The target was the N-terminal domain-containing PSF2 protein of Vairimorpha, annotated as a subunit of the GINS complex of DNA replication. Its site was a largely hydrophobic surface of helices and loops, bordered by arginines, and was approached by a helical minibinder of 75 residues.

Target sequence: MLTPQELKFITLEELIEIEPCSNINTLSLIHNTYTNIKPLSIIKVPLYIALELKKGNLAYLRIPACYTYQYLNNLIDEEINNQHEYISIPKNIFCTGKLVIRESYNSERKEECIGLIDKLKEIRFKKTLTGLSKMEGRALTLNNLTMFEWYEIREILIKPMEERRKIIEKYSKV

Starting binder: SLEERAEYVLELAKNADYSDPEQRAEALAQMLDVAFMFGLGDKKKLKEFAEKVKKIVKDPEVLEDFLSYVGLFSN

Predicted complex (target, then binder):
Amino acid sequence: MLTPQELKFITLEELIEIEPCSNINTLSLIHNTYTNIKPLSIIKVPLYIALELKKGNLAYLRIPACYTYQYLNNLIDEEINNQHEYISIPKNIFCTGKLVIRESYNSERKEECIGLIDKLKEIRFKKTLTGLSKMEGRALTLNNLTMFEWYEIREILIKPMEERRKIIEKYSKV
Amino acid sequence: SLEERAEYVLELAKNADYSDPEQRAEALAQMLDVAFMFGLGDKKKLKEFAEKVKKIVKDPEVLEDFLSYVGLFSN
């Protein structure tokens, strides 16, 4: 499970495009300083800063291409078609993806996209539990598993064997 | 850095009281986190980390769980 400090760290490092509403002469951040930010330009800033600027009515957030409806549907189709591996997905999709979709001014079909993120996560979680339950020589490759998903799986793995077995069996039948 | 976190976790695992369920779970969780992160990047460093864990962790059940998960997910 991600701590509040780990989540804050992700939002400080994850970059997002913004469109400033007005001239911003200087934007001083912990790590960077931006000068001469003009209206209608597109710049990349940390997600935390983008949200603060939106709250202050200074900028609009732009939806990343990876969170559009078409892109998310293609991810789900690819994940279903690949039974023994995780496909490549945006690394922070399960941490901040819903927030980004909700807060972006040009995000279309927001509730459907949020539902697709939940669907994608469930498909990948079932894939993990199925792989763990088989106890066969064919290992599930962890490439492309997100840190968010790893923390969920890790909490199962550290349980005593009998508790772990019951959890895996319960979800693998669904 | 990941290397600094790995050294912290090795010290944690060395000093943990494995008869205490909370310390046992924390040590295993932290070692698995480091192993997962090495496995995403540099599998040579994953192997090096696993060898260090073998030398430090005296509890045979915790060590068996750790090595089993590293082996299962390290393909």

At the start, the binder's second helix lay across target Leu142, Met147, Trp150 and Ile158, with binder Asp33 forming a salt bridge to target Arg154. Its fourth helix reached target Leu142, Leu157 and Arg164. Below, Met1 and all residues numbered above 130 are the target's, and the others are the binder's. Every structure and effect came from computational prediction of the interface, and none was measured.

Phe36Tyr+Ile56Val+Leu72Ile gave a predicted gain and became the current lead. In the second helix, Tyr36 kept phenylalanine's packing against Leu145 and Trp150, gave up Leu142 and Met147, and hydrogen-bonded to the Leu145 backbone. Val56 lay away from the target, and Ile72 only grazed it. The new bond was a plausible cause, although the swaps were not separated.

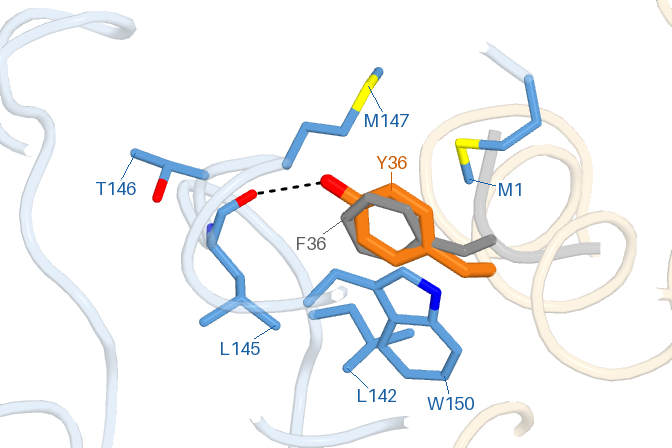
Phe36Tyr is shown near target Leu145, Met147 and Trp150, with the old side chain gray, the new one orange and target residues blue. Throughout, dashed lines are the polar contacts of just the one model drawn; the text counts only contacts that most of the models share.

Leu32Phe was predicted to weaken binding greatly. Leu32, a turn along the same helix, had rested on Trp150 and Leu157. No reliable complex emerged with phenylalanine, so contacts could not explain the loss.

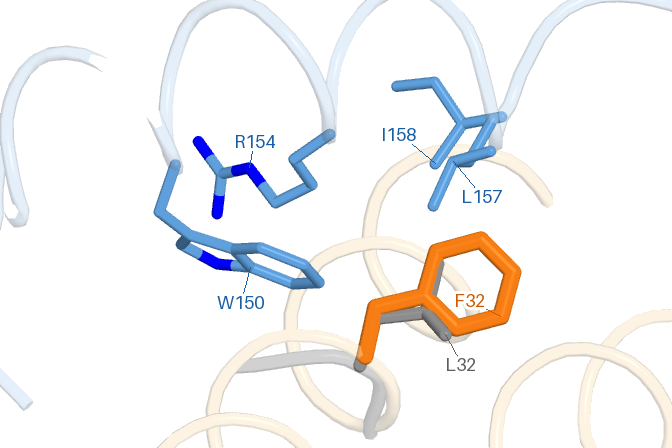
Leu32Phe is laid onto the earlier pose beside target Trp150 and Leu157.

Leu2Glu+Tyr36Phe+Phe38Tyr left predicted binding about the same. Positions 2 and 38 made no lasting contact. Phe36 lost the backbone bond but added packing on Met1 and Leu142, which may have compensated in this setting.

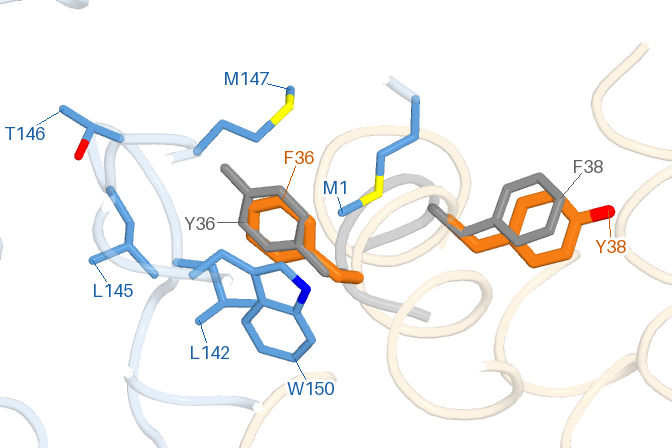
Tyr36Phe and Phe38Tyr are shown with target Leu142, Leu145 and Trp150.

Leu32Asn+Met37Arg+Tyr69Phe brought a large predicted loss. The binder adopted a different pose, in which Asn32 left Trp150 and Leu157 for Ile158, and Arg37 came close to the like-charged Arg154. In the fourth helix, Phe69 lacked the hydroxyl that had bonded to Arg164 and the Leu157 backbone. Any of these could have contributed.

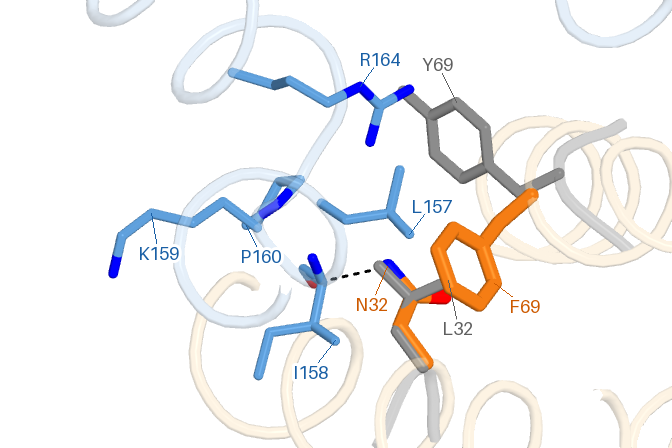
Leu32Asn and Tyr69Phe are shown near target Leu157, Ile158 and Arg164, with the old binder laid onto the new pose.

Ala25Trp was expected to hurt binding. Early in the second helix, alanine had just brushed Ile158, whereas tryptophan packed against it. The added contact did not explain the loss, though so bulky a ring may have suited this edge of the site poorly.

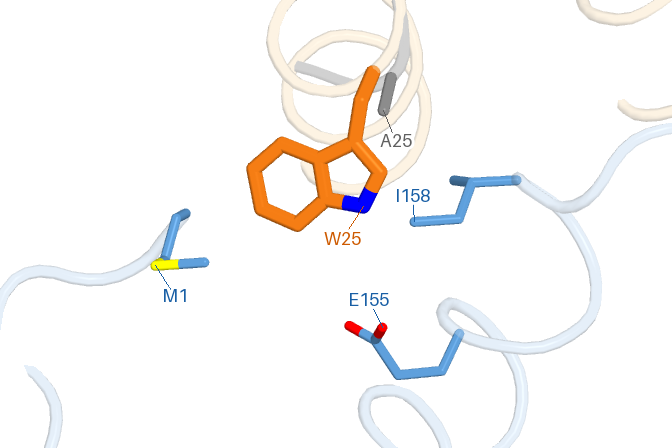
Ala25Trp is shown with target Glu155 and Ile158.

For Ala29Leu+Tyr36Glu+Phe73Tyr, the predicted loss was large, and the binder could not be placed reliably. Ala29 had sat against Arg154 and Ile158, while Tyr36 and Phe73 had both packed on Trp150. Crowding at 29, a charge at 36 and a buried hydroxyl at 73 were all possible causes.

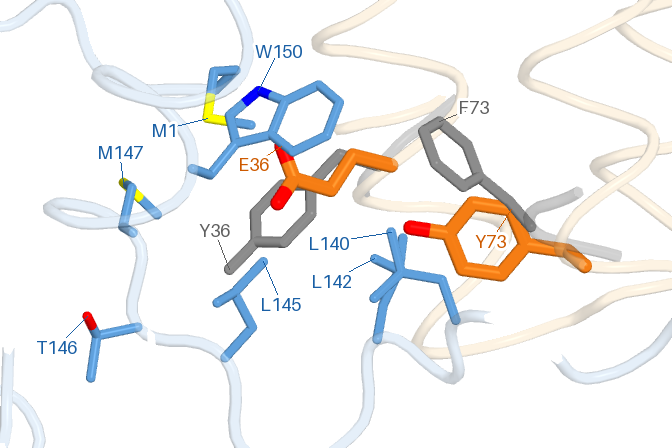
Tyr36Glu and Phe73Tyr are laid onto the earlier pose near target Leu142, Leu145 and Trp150.

Leu28Phe+Leu32Glu+Asp65Glu was also expected to hurt severely, yielding no dependable pose. Leu28 had packed on Ile158, and Asp65 in the fourth helix had paired with Arg164. A carboxylate at 32, facing Trp150 and Leu157, seemed the likeliest problem because burying a charge is costly, but it was not tested alone.

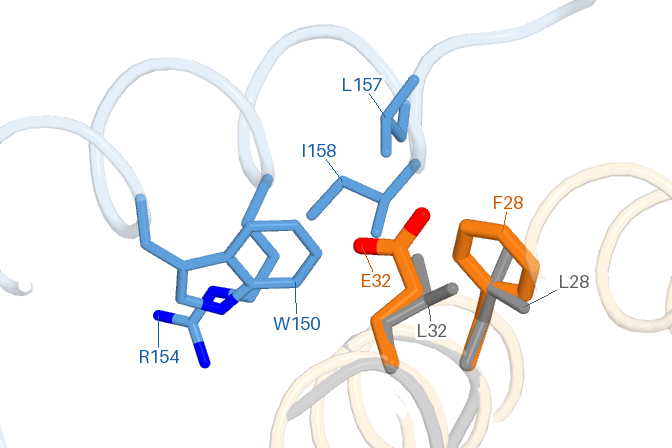
Leu32Glu and Leu28Phe are laid onto the earlier pose beside target Trp150, Leu157 and Ile158.

Ala25Asn was predicted to strengthen binding and became the current lead. Asparagine packed on Ile158, which alanine had scarcely reached, and neighbouring Arg24 gained a hydrogen bond to the Ile158 backbone. A modest polar side chain apparently suited this edge better than either alanine or tryptophan.

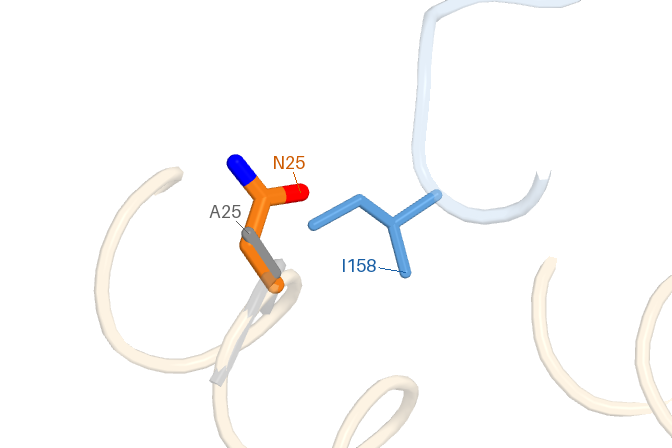
Ala25Asn is shown beside target Ile158.

Leu40Tyr made no appreciable difference to the prediction. At the end of the second helix, packing moved from Leu142 to Asn143 and Asn144, and binder Asn75 picked up Ala139. One set of loop contacts seemed to substitute for another.

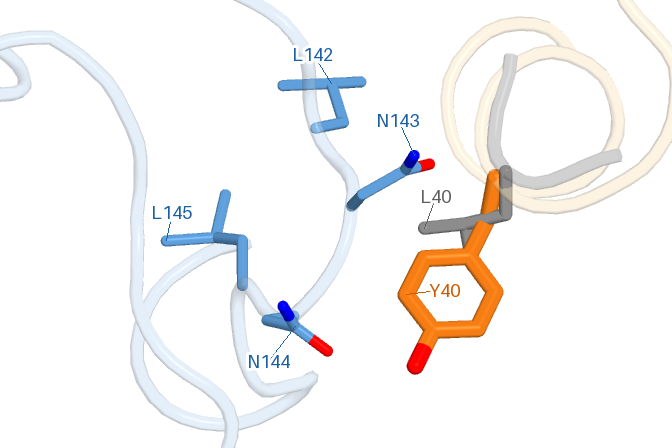
Leu40Tyr is shown with target Leu142, Asn143 and Asn144.

With Arg24Lys, predicted binding was essentially unchanged. Lysine kept the charge but lost the bond to Ile158, and Asn25 no longer packed there. These contacts therefore seemed dispensable, and were at best a partial explanation for the gain from Asn25.

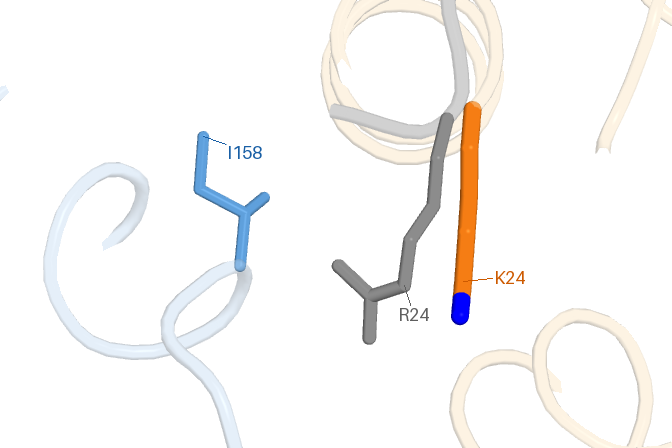
Arg24Lys is shown near target Ile158.

Arg5Phe+Asp65Tyr+Ile72Gln was predicted to weaken binding sharply. Phe5, in the first helix, packed on Met1. Tyr65 traded the Arg164 salt bridge for packing and hydrogen bonds at Leu157 and Arg164, while Tyr69 lost its bond to Leu157. In the current lead, Ile72 packed on Leu132, Lys134 and Leu140 and made a backbone-to-backbone bond with Leu140, whereas polar Gln72 only skimmed that region. The new contacts apparently did not repay those lost.

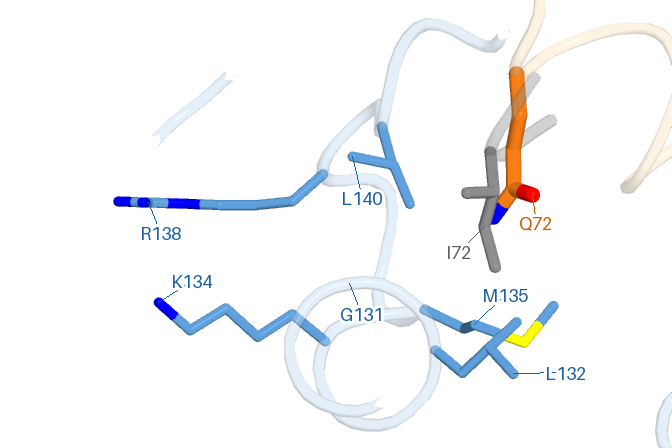
Ile72Gln is shown with target Leu132, Lys134 and Leu140.

Arg24Phe+Leu40Phe+Tyr69Leu produced a large predicted loss. Phe24 lost the Ile158 bond, and Phe40 extended its packing from Leu142 to Asn143 and Asn144. Leu69 still touched Leu157 but made no hydrogen bonds and no longer reached Arg164. Since positions 24 and 40 had tolerated other swaps, suspicion fell mainly on 69.

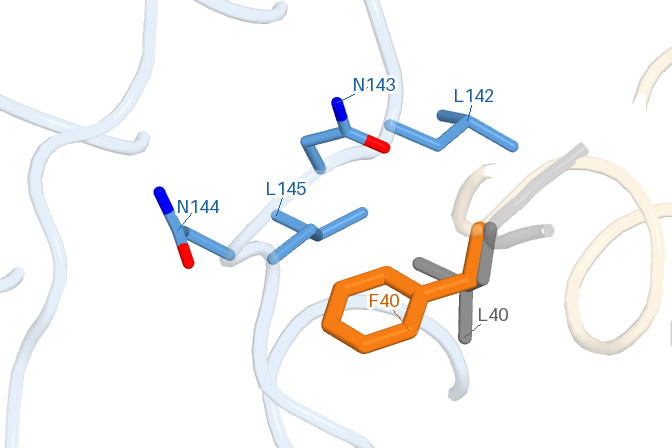
Leu40Phe is shown near target Leu142, Asn143 and Asn144.

Tyr36Phe+Lys55Glu+Ile72Leu was expected to hurt considerably. Tyr36 by now bonded to the backbones of both Leu145 and Met147, which phenylalanine could not do. Leu72 lost the packing and backbone bond at Leu140, and position 55 lay outside the interface. Both ways of holding the target's loop had thus been disturbed together.

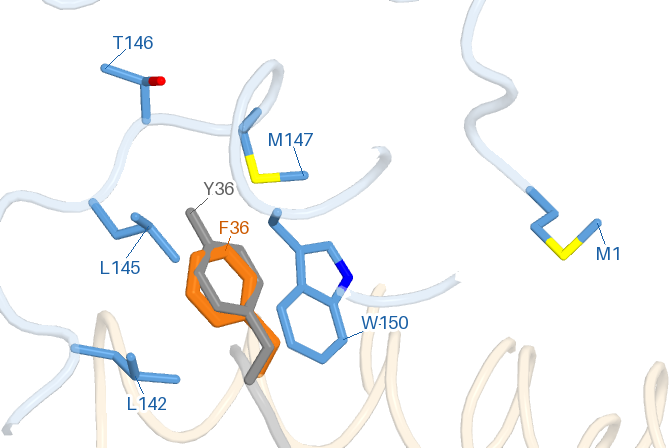
Tyr36Phe is shown with target Leu145, Met147 and Trp150.

Leu32Phe, now made alongside Asn25, gave a predicted gain and became the current lead. The ring packed on Trp150 and Leu157 but gave up leucine's contact with Arg154. Elsewhere, Tyr69 reached Leu132 and Asn75 reached Ala139, while Asn25 and Leu28 eased off Ile158 and Leu40 off Leu142. An aromatic ring may have filled this hydrophobic patch better, but the contacts did not explain why the same swap had fared so badly with Ala25.

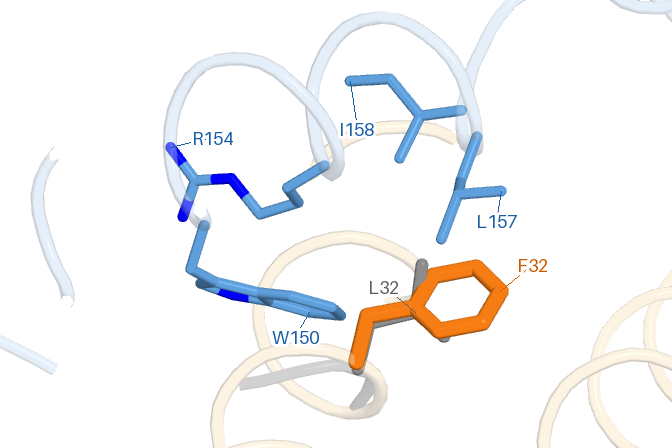
Leu32Phe is shown beside target Trp150, Arg154 and Leu157.

Tyr36Phe alone was predicted to weaken binding markedly. The ring still packed on Leu145, Met147 and Trp150, but both backbone bonds disappeared, and Ile72 lost its hold on Leu140. This isolated the hydroxyl as important in the current lead. Its removal may have been tolerated earlier because it then bonded only to Leu145, or because other swaps compensated.

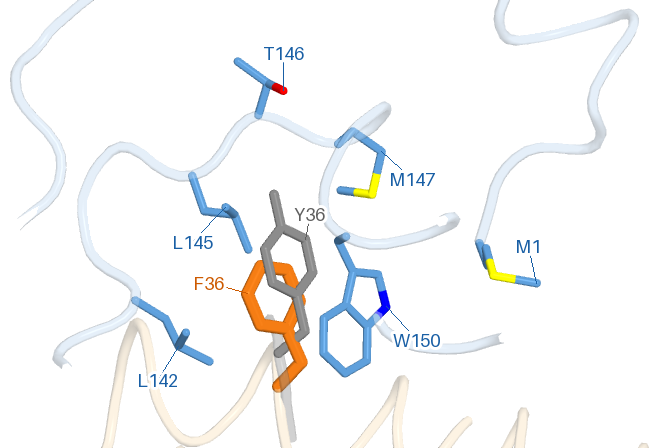
Tyr36Phe is shown near target Leu142, Leu145, Met147 and Trp150.

Leu28Lys led to a large predicted loss, with no reliable placement of the binder. Leu28 had made only glancing contact with Ile158, so lost packing was an insufficient explanation. A positive charge near Lys159 and Arg164 may have been unfavourable, or leucine may have supported the binder's own fold.

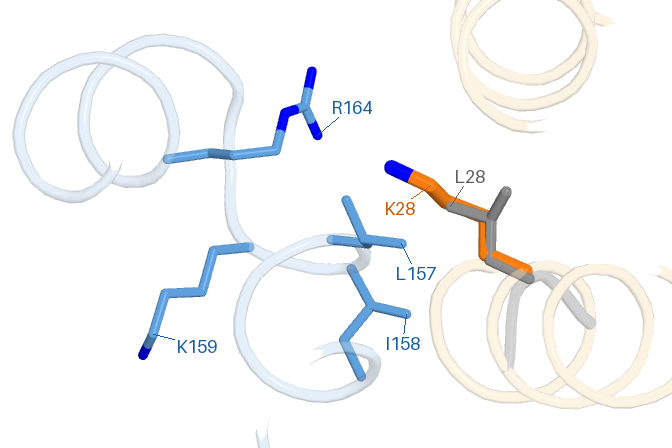
Leu28Lys is laid onto the earlier pose near target Ile158, Lys159 and Arg164.

Tyr36Ser was expected to hurt greatly, and no dependable complex was obtained. Serine retained a hydroxyl but was probably too short to reach the Leu145 and Met147 backbones, and it had no ring to pack against Trp150.

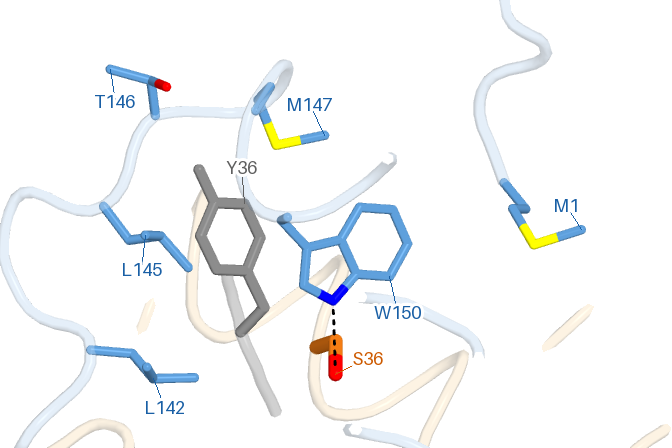
Tyr36Ser is laid onto the earlier pose beside target Leu145, Met147 and Trp150.

Ala29Gly was predicted to weaken binding substantially. In the middle of the second helix, alanine's packing on Arg154 gave way to a hydrogen bond from the glycine backbone. Losing the methyl group and making the helix more flexible probably outweighed that bond.

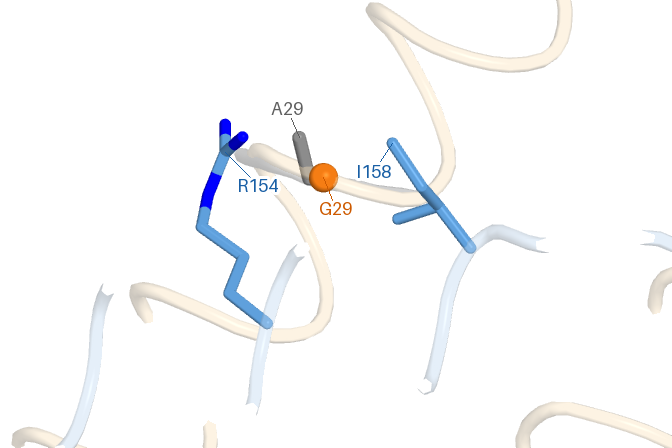
Ala29Gly is shown with target Arg154 and Ile158.

The best design overall carried Ala25Asn+Leu32Phe+Phe36Tyr+Ile56Val+Leu72Ile. It showed a large predicted gain over the start, and its interface was modelled with confidence.

Final binder: SLEERAEYVLELAKNADYSDPEQRNEALAQMFDVAYMFGLGDKKKLKEFAEKVKKVVKDPEVLEDFLSYVGIFSN

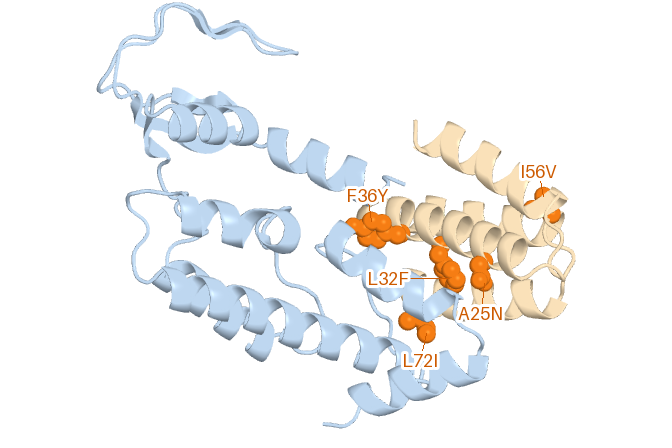
The whole final complex is shown with the target pale blue, the binder pale orange and side chains that differ from the start as orange spheres.

For this target, the predictions favored a hydrophobic centre edged by hydrogen bonds. The strongest evidence was for tyrosine at binder position 36, with its ring on Trp150 and its hydroxyl reaching the Leu145 and Met147 backbones. Position 32 called for a hydrophobic side chain against Trp150 and Leu157, with phenylalanine preferred only once Asn25 was present. Alanine at 29 and leucine at 28 were best retained. Tyr69 and Asp65 at Arg164, Ile72 at Leu140 and Phe73 in the hydrophobic centre also appeared favored, although they were changed only in combinations. Asp33 bonded to Trp150 and Arg154 but was never varied, while positions 24 and 40 allowed some latitude. The predictions argued against tryptophan at 25, lysine at 28, glycine at 29, and phenylalanine or serine at 36 in the final design, and more tentatively against polar or charged side chains at 32 and 72.